The target was a pentatricopeptide repeat-containing protein from Pentapetalae.

Target sequence: MVVARELFDKMPNRDTMSWNAMLNGYAANGDVELFEKLFNEMPESNVYSWNGLIGGYVKNGLFSDALESFKRMLVEGHVVPNDFTLVAVLSACTRLGALDMELF

Starting binder sequence: MSRREARRRLYEARERLRRAVERAERILREIFEENGLDERELESLERRIRRIAEPVLERLRELEEALR

Computed backbone of the complex, before any changes:
């Protein structure tokens, strides 16, 4: 990811595809702090950006953070959730329910 | 795996998804109420969540019944 980040930073214009590629790469690597930082660097947030953030949290088992990000999307974003957003939210809610059933 | 154990796992999966839908709806309602957001949008999102979940719930119910 270090080499990919360096190439990304040197791009004169970074389109949605480039931002999504980096978000997906960090999320797949489990680089949670890095994908959070990348999301906050995006000039504008669109439905793909929010889906990347929420989905990235779900992939990394951070279900409460995924739901908090969904709240932010609704309150702070000027973006309507799509079906992929809602699937991610349901996944987080399902996984939180499973953790609750494994009560200590 | 026995039929009884398989049925039990299907029931648990179905109940887990049903509770997740309820949690998502509660979260949405709390967000919309606390932030003064449009009730029509809330209802639309609630319907879309159920539209996503209903085919899965129905399929799990059918499989559970088939193992009775």
């Amino acid at each position: 990811m270090v080499v990919a980040r360096e190439l990304f930073d040197k791009m004169p214009n970074r389109d949605t595809m480039s931002w999504n590629a980096m978000l997906n790469g960090y999320a797949a690597n489990g680089d949670v702090e890095l994908f959070e930082k990348l999301f906050n660097e995006m000039p504008e947030s669109n439905v793909y950006s929010w889906n990347g953030l929420i989905g990235g949290y779900v992939k990394n088992g951070l279900f409460s953070d995924a739901l908090e990000s969904f709240k932010r999307m609704l309150v702070e974003g000027h973006v309507v959730p799509n079906d992929f957003t809602l699937v991610a939210v349901l996944s987080a809610c399902t996984r939180l329910g499973a953790l609750d059933m494994e009560l200590f | 795996m026995s039929r009884r154990e398989a049925r039990r796992r299907l029931y648990e999966a179905r109940e887990r998804l049903r509770r997740a839908v309820e949690r998502a709806e509660r979260i949405l309602r709390e967000i919309f109420e606390e932030n003064g957001l449009d009730e029509r949008e809330l209802e639309s999102l609630e319907r879309r969540i159920r539209r996503i979940a209903e085919p899965v719930l129905e399929r799990l119910r059918e499989l559970e019944e088939a193992l009775r």

All structures and effects below were computed, and none was confirmed by experiment.

## Mutant 1: A20V and I31V

In the binder's first helix, A20 rested against the target's C93 and T94, and I31 against its K71 and L74. Changing both to valine was predicted to be severely damaging. The binder could not be placed with confidence. Valine may have crowded the site at 20, fallen short at 31, or both.

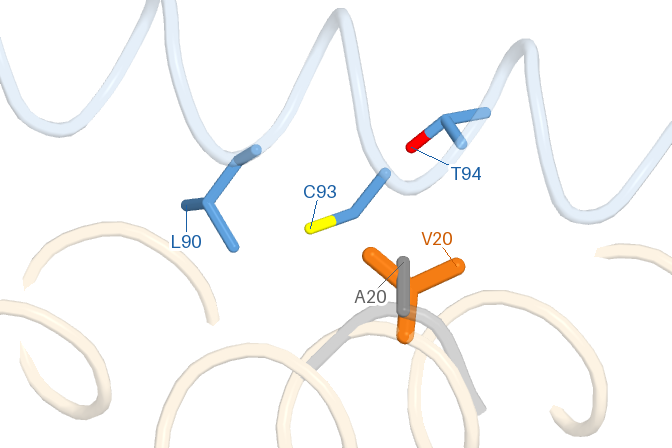
A20V beside target L90, C93 and T94, with the old side chain gray, the new one orange and target residues blue. Throughout, dashed lines are the polar contacts of just the one model drawn; only those that persist from model to model count as bonds in the text.

## Mutant 2: L37I and I49F

The binder's loop residue L37 grazed target L74, while I49, in the second helix, lay against target L86 and L90. The mutant was predicted to be damaging. F49 additionally reached target F70 and V89, and binder R23 met target L96, but I37 had no stable contact. Binder I31 lost target L74, and binder L45 lost target P81 and L86. The larger ring may have pushed neighboring side chains off the surface.

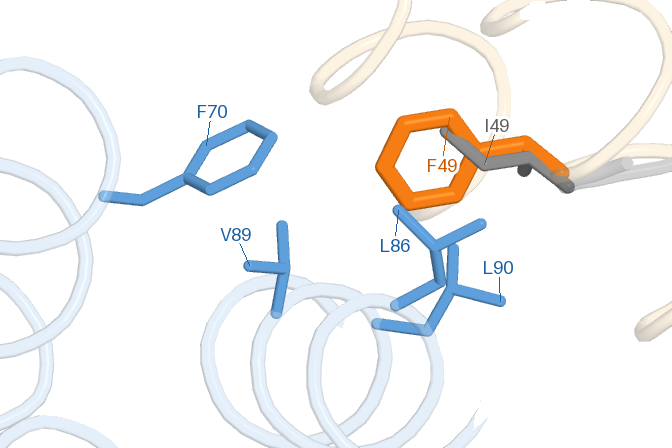
I49F with target F70, L86, V89 and L90.

## Mutant 3: L28Q and R48M

Binder L28 touched target F70. Binder R48 formed a salt bridge with target D83, hydrogen-bonded to the P81 backbone and leaned on N82 and L86. The prediction for this pair was severely damaging, with no reliable binding arrangement. Methionine could make neither of arginine's polar bonds, and glutamine probably suited the aromatic F70 poorly.

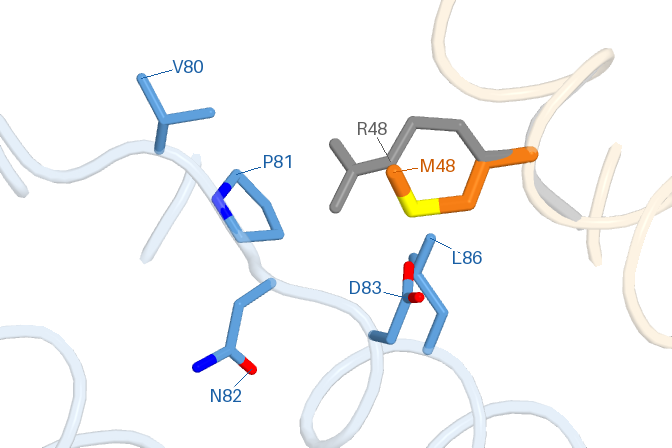
R48M, overlaid on the earlier design's pose, near target P81, N82, D83 and L86.

## Mutant 4: L37R and R48W

These mutations replaced the binder's loop leucine near target L74 and its arginine paired with target D83. They were predicted to be highly damaging, and left the binder's position uncertain. Tryptophan offered bulk without the charge to complement D83, while R37 may have brought charge too near a hydrophobic patch.

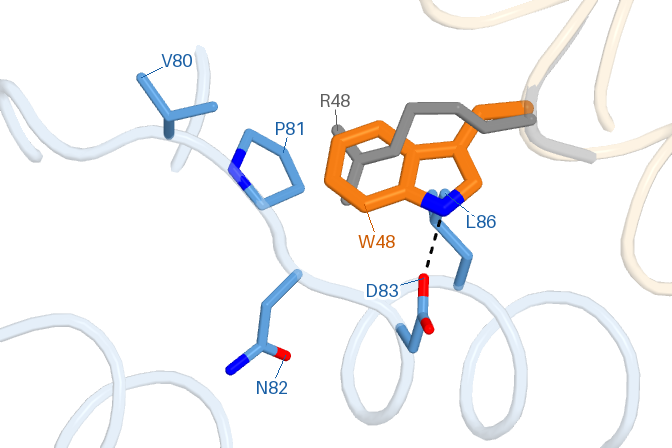
R48W among target V80, P81, N82, D83 and L86.

## Mutant 5: I27T and L37I

Binder I27 sat against target L67, and L37 lay at the fringe of target L74. This combination was predicted to be severely damaging, and no dependable complex emerged. The smaller, more polar threonine probably covered L67 less well, although L37I had now appeared in two damaging mutants.

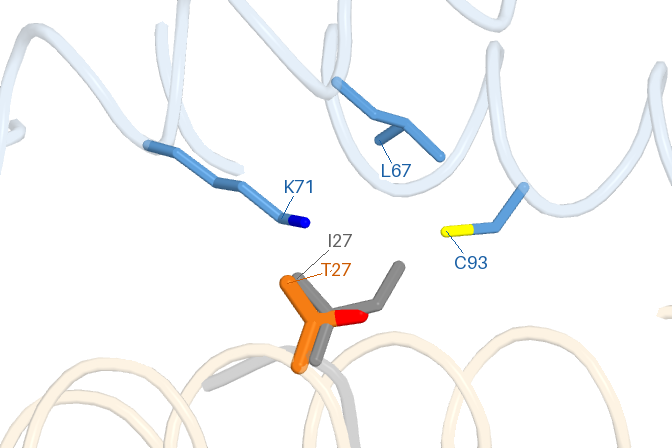
I27T near target L67, K71 and C93.

## Mutant 6: A24Q and F32R

Both first-helix residues made only glancing contact, A24 with target V89, L90 and C93, and F32 with target L74. Replacing them was predicted to be very damaging. No interface could be modelled reliably. Light contact need not mean spare room, and these long polar side chains may have fitted badly against a largely nonpolar surface.

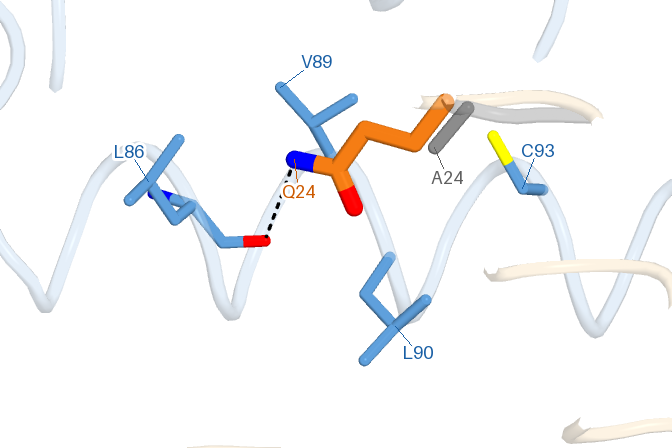
A24Q facing target L86, V89, L90 and C93.

## Mutant 7: L45E and I49M

In the binder's second helix, L45 covered target P81 and L86, and I49 covered target L86 and L90. The changes were predicted to be severely damaging, with no trustworthy placement. Glutamate likely carried a cost for burying charge near L86, and the longer methionine may have added crowding.

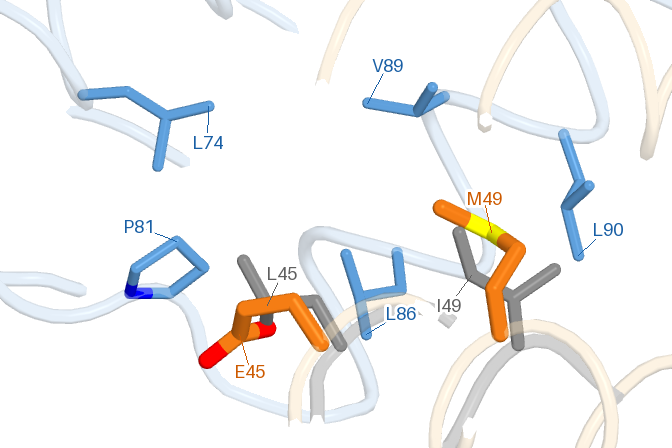
L45E and I49M with target L74, P81, L86, V89 and L90.

## Mutant 8: L28I and F32L

Binder L28 contacted target F70, and F32 brushed target L74. Together the substitutions were predicted to be damaging. I28 still met F70, but L32 made no lasting contact and binder L45 slipped off target L86. Losing the ring at 32 may have loosened the packing between the binder's helices.

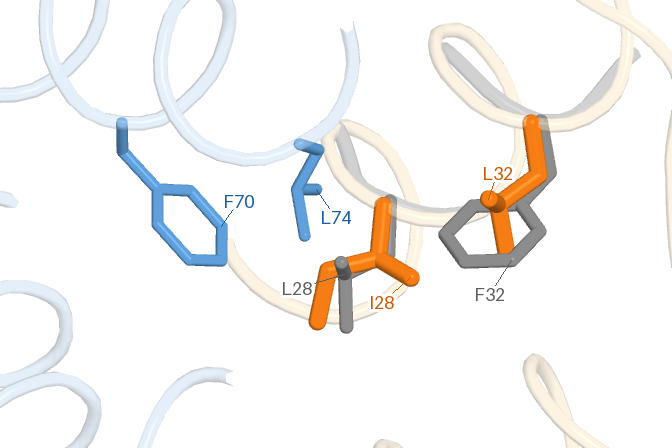
L28I and F32L beside target F70 and L74.

## Mutant 9: L45V and R48E

Binder L45 and R48 both touched target P81 and L86, and R48 also paired with D83. Severe damage was predicted, and the binder found no well-defined position. E48 presumably turned attraction to D83 into repulsion, while valine shortened the hydrophobic reach at 45.

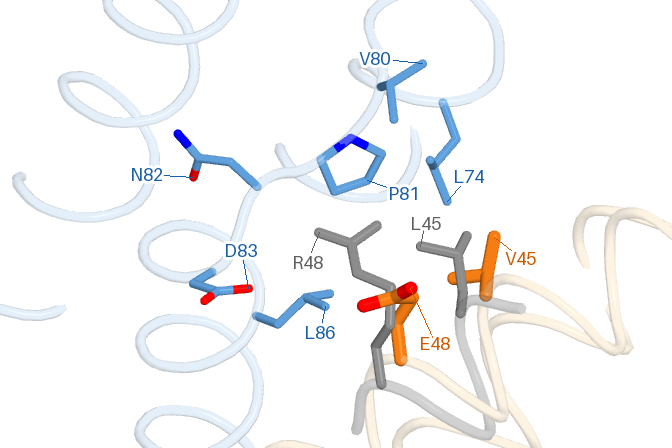
L45V and R48E near target L74, P81, N82, D83 and L86.

## Mutant 10: A24P and L45V

Binder A24 skimmed target V89, L90 and C93, while L45 rested on target P81 and L86. This mutant was predicted to be strongly damaging, with no credible docking. Proline lacks a backbone NH and probably disrupted the first helix, so the cost of L45V itself remained unclear.

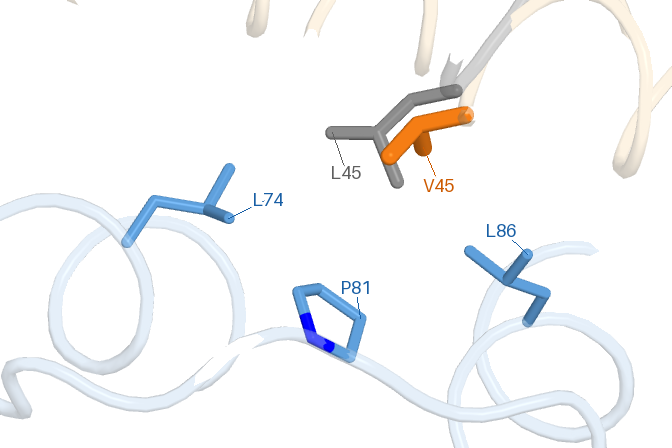
L45V next to target L74, P81 and L86.

## Mutant 11: A20Y and I49Y

Tyrosines replaced binder A20, beside target C93 and T94, and binder I49, beside target L86 and L90. They were predicted to be severely damaging. The complex could not be modelled confidently, plausibly because neither site had room for so large a ring.

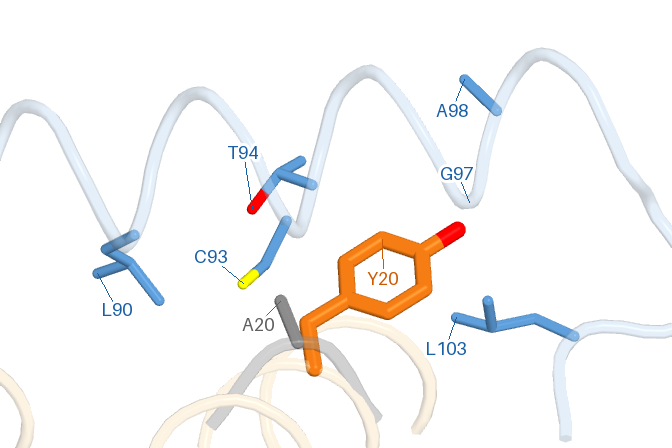
A20Y near target L90, C93, T94, G97 and A98.

## Mutant 12: L28I and I49V

Binder L28 lay against target F70, and I49 against target L86 and L90. The pair was predicted to be advantageous and became the best design so far. Both new residues kept those partners, and binder I31 now also touched F70. Since L28I had been damaging alongside F32L, the difference lay with the accompanying mutation. A smaller residue at 49 may have let the helices settle closer to the target, consistent with the poorer results for larger ones.

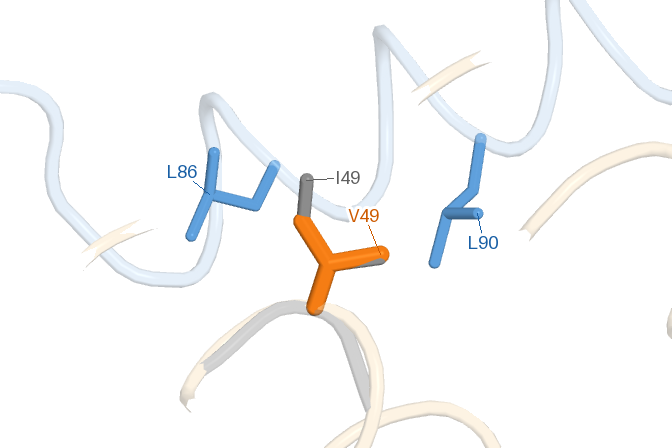
I49V against target L86 and L90.

## Mutant 13: E12R and I27Y

In the first helix of the best design so far, E12 had no stable target contact and I27 touched target L67. The mutations were predicted to be advantageous, and both were carried forward. Y27 kept L67, hydrogen-bonded to its backbone and reached target F70. A ring with a hydroxyl seemed to suit this mix of hydrophobic side chains and accessible backbone. R12 made no steady contact, though an effect of its charge could not be excluded.

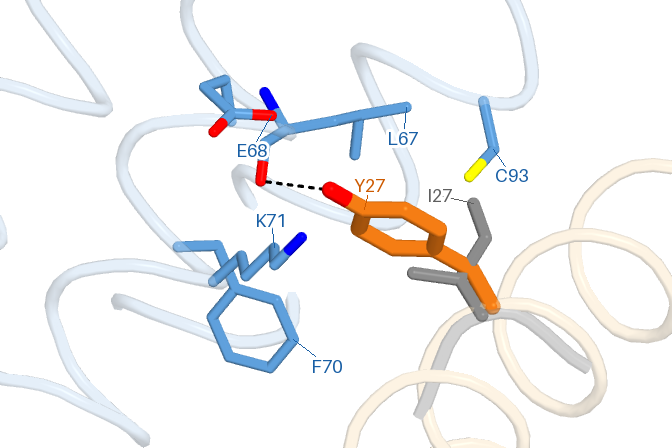
I27Y with target L67, E68, F70, K71 and C93.

## Mutant 14: R19K and I28S

Binder R19 grazed target M101, and I28 sat on target F70. This change was predicted to be severely damaging. K19 lost its contact and S28 scarcely reached F70. Binder I31 lost target F70 and binder L45 lost target P81, although binder F32 and R48 gained target L74 and N82, respectively. Serine was probably too small and polar to cover F70.

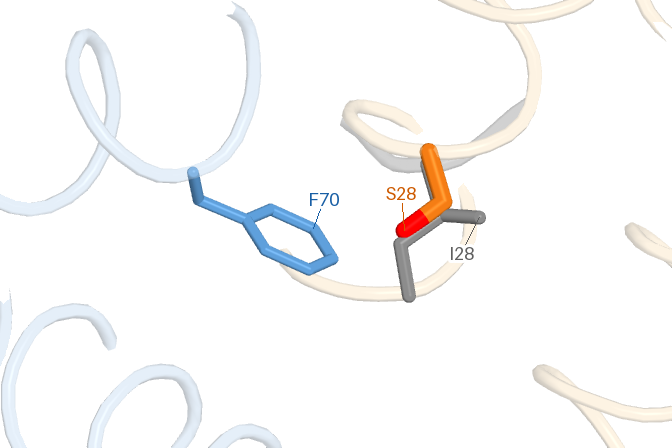
I28S opposite target F70.

## Mutant 15: N35H and E41I

Binder N35, at the end of the first helix, touched target V75, while E41 in the second helix had no persistent target contact. The mutant was predicted to be advantageous and replaced the best design so far. H35 contacted both V75 and K71, and binder F32 settled onto target L74. The broader histidine ring may have filled out this edge of the interface. I41 stayed clear of the target, so contacts did not explain any contribution from it.

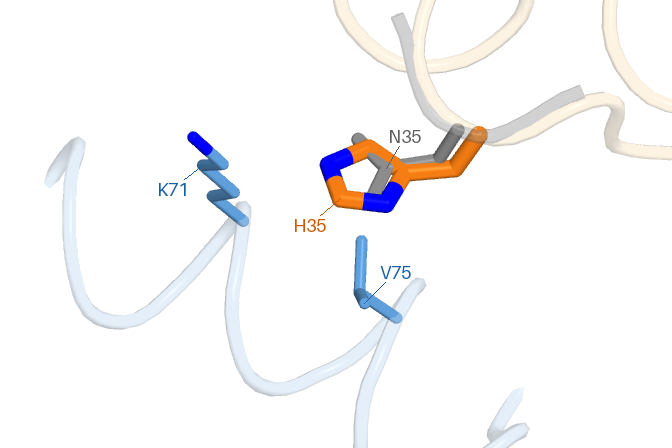
N35H beside target K71 and V75.

## Mutant 16: R16I and R29E

In the binder's first helix, R16 lay along target T94 and A98, and R29 made no stable target contact. The pair was predicted to be damaging and was not kept. I16 retained both partners and added M101, and E29 remained away from the target, but binder I31 lost target F70. That loss, or the more negative charge, may have outweighed the added contact.

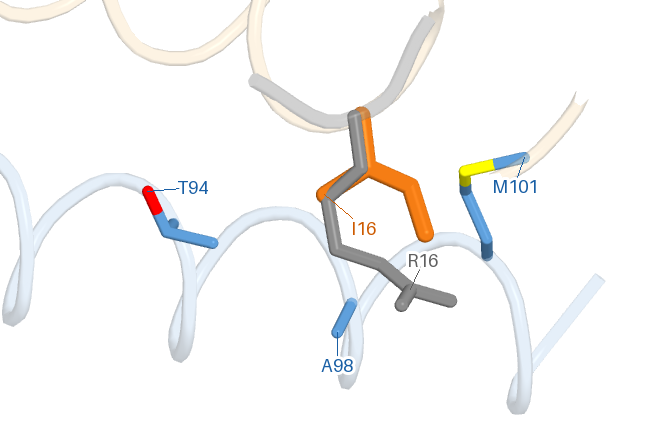
R16I with target T94, A98 and M101.

## The final design

Mutant 15 was the best overall, carrying E12R, I27Y, L28I, N35H, E41I and I49V. Its interface was modelled with confidence and predicted to be far better than the starting one.

Final binder sequence: MSRREARRRLYRARERLRRAVERAERYIREIFEEHGLDERILESLERRVRRIAEPVLERLRELEEALR

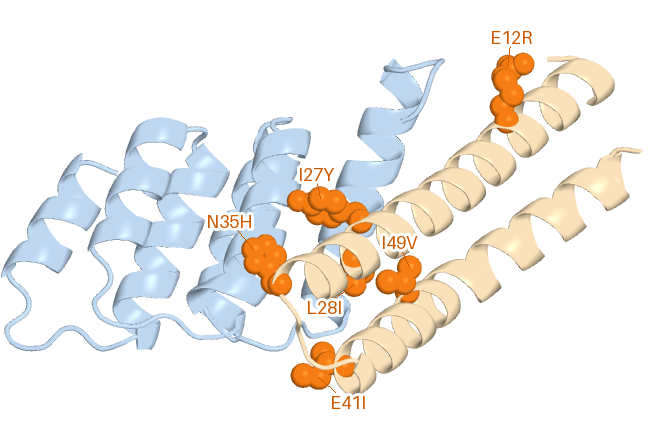
The final complex, with the target pale blue, the binder pale orange and side chains that differ from the start as orange spheres.

## What the predictions favored

Because mutations came in pairs, preferences at single positions remained inferences. The predictions favored hydrophobic coverage of target L67, F70 and L74 by binder Y27, I28, I31 and F32, with Y27 also bonding to the L67 backbone and H35 extending over target K71 and V75. Small alanines at binder 20 and 24 suited the surface around target C93, flanked by binder R16 and R23.

On the binder's second helix, they favored L45, a compact V49 and the unchanged I52 around target L86, with R48 engaging target D83 and the P81 backbone.

They disfavored mutants that removed R48 or the F32 ring, enlarged positions 20, 24 or 49, placed polar residues at 28 or 45, shrank residue 27, or put proline within a helix. Added contacts did not help when existing hydrophobic packing was lost.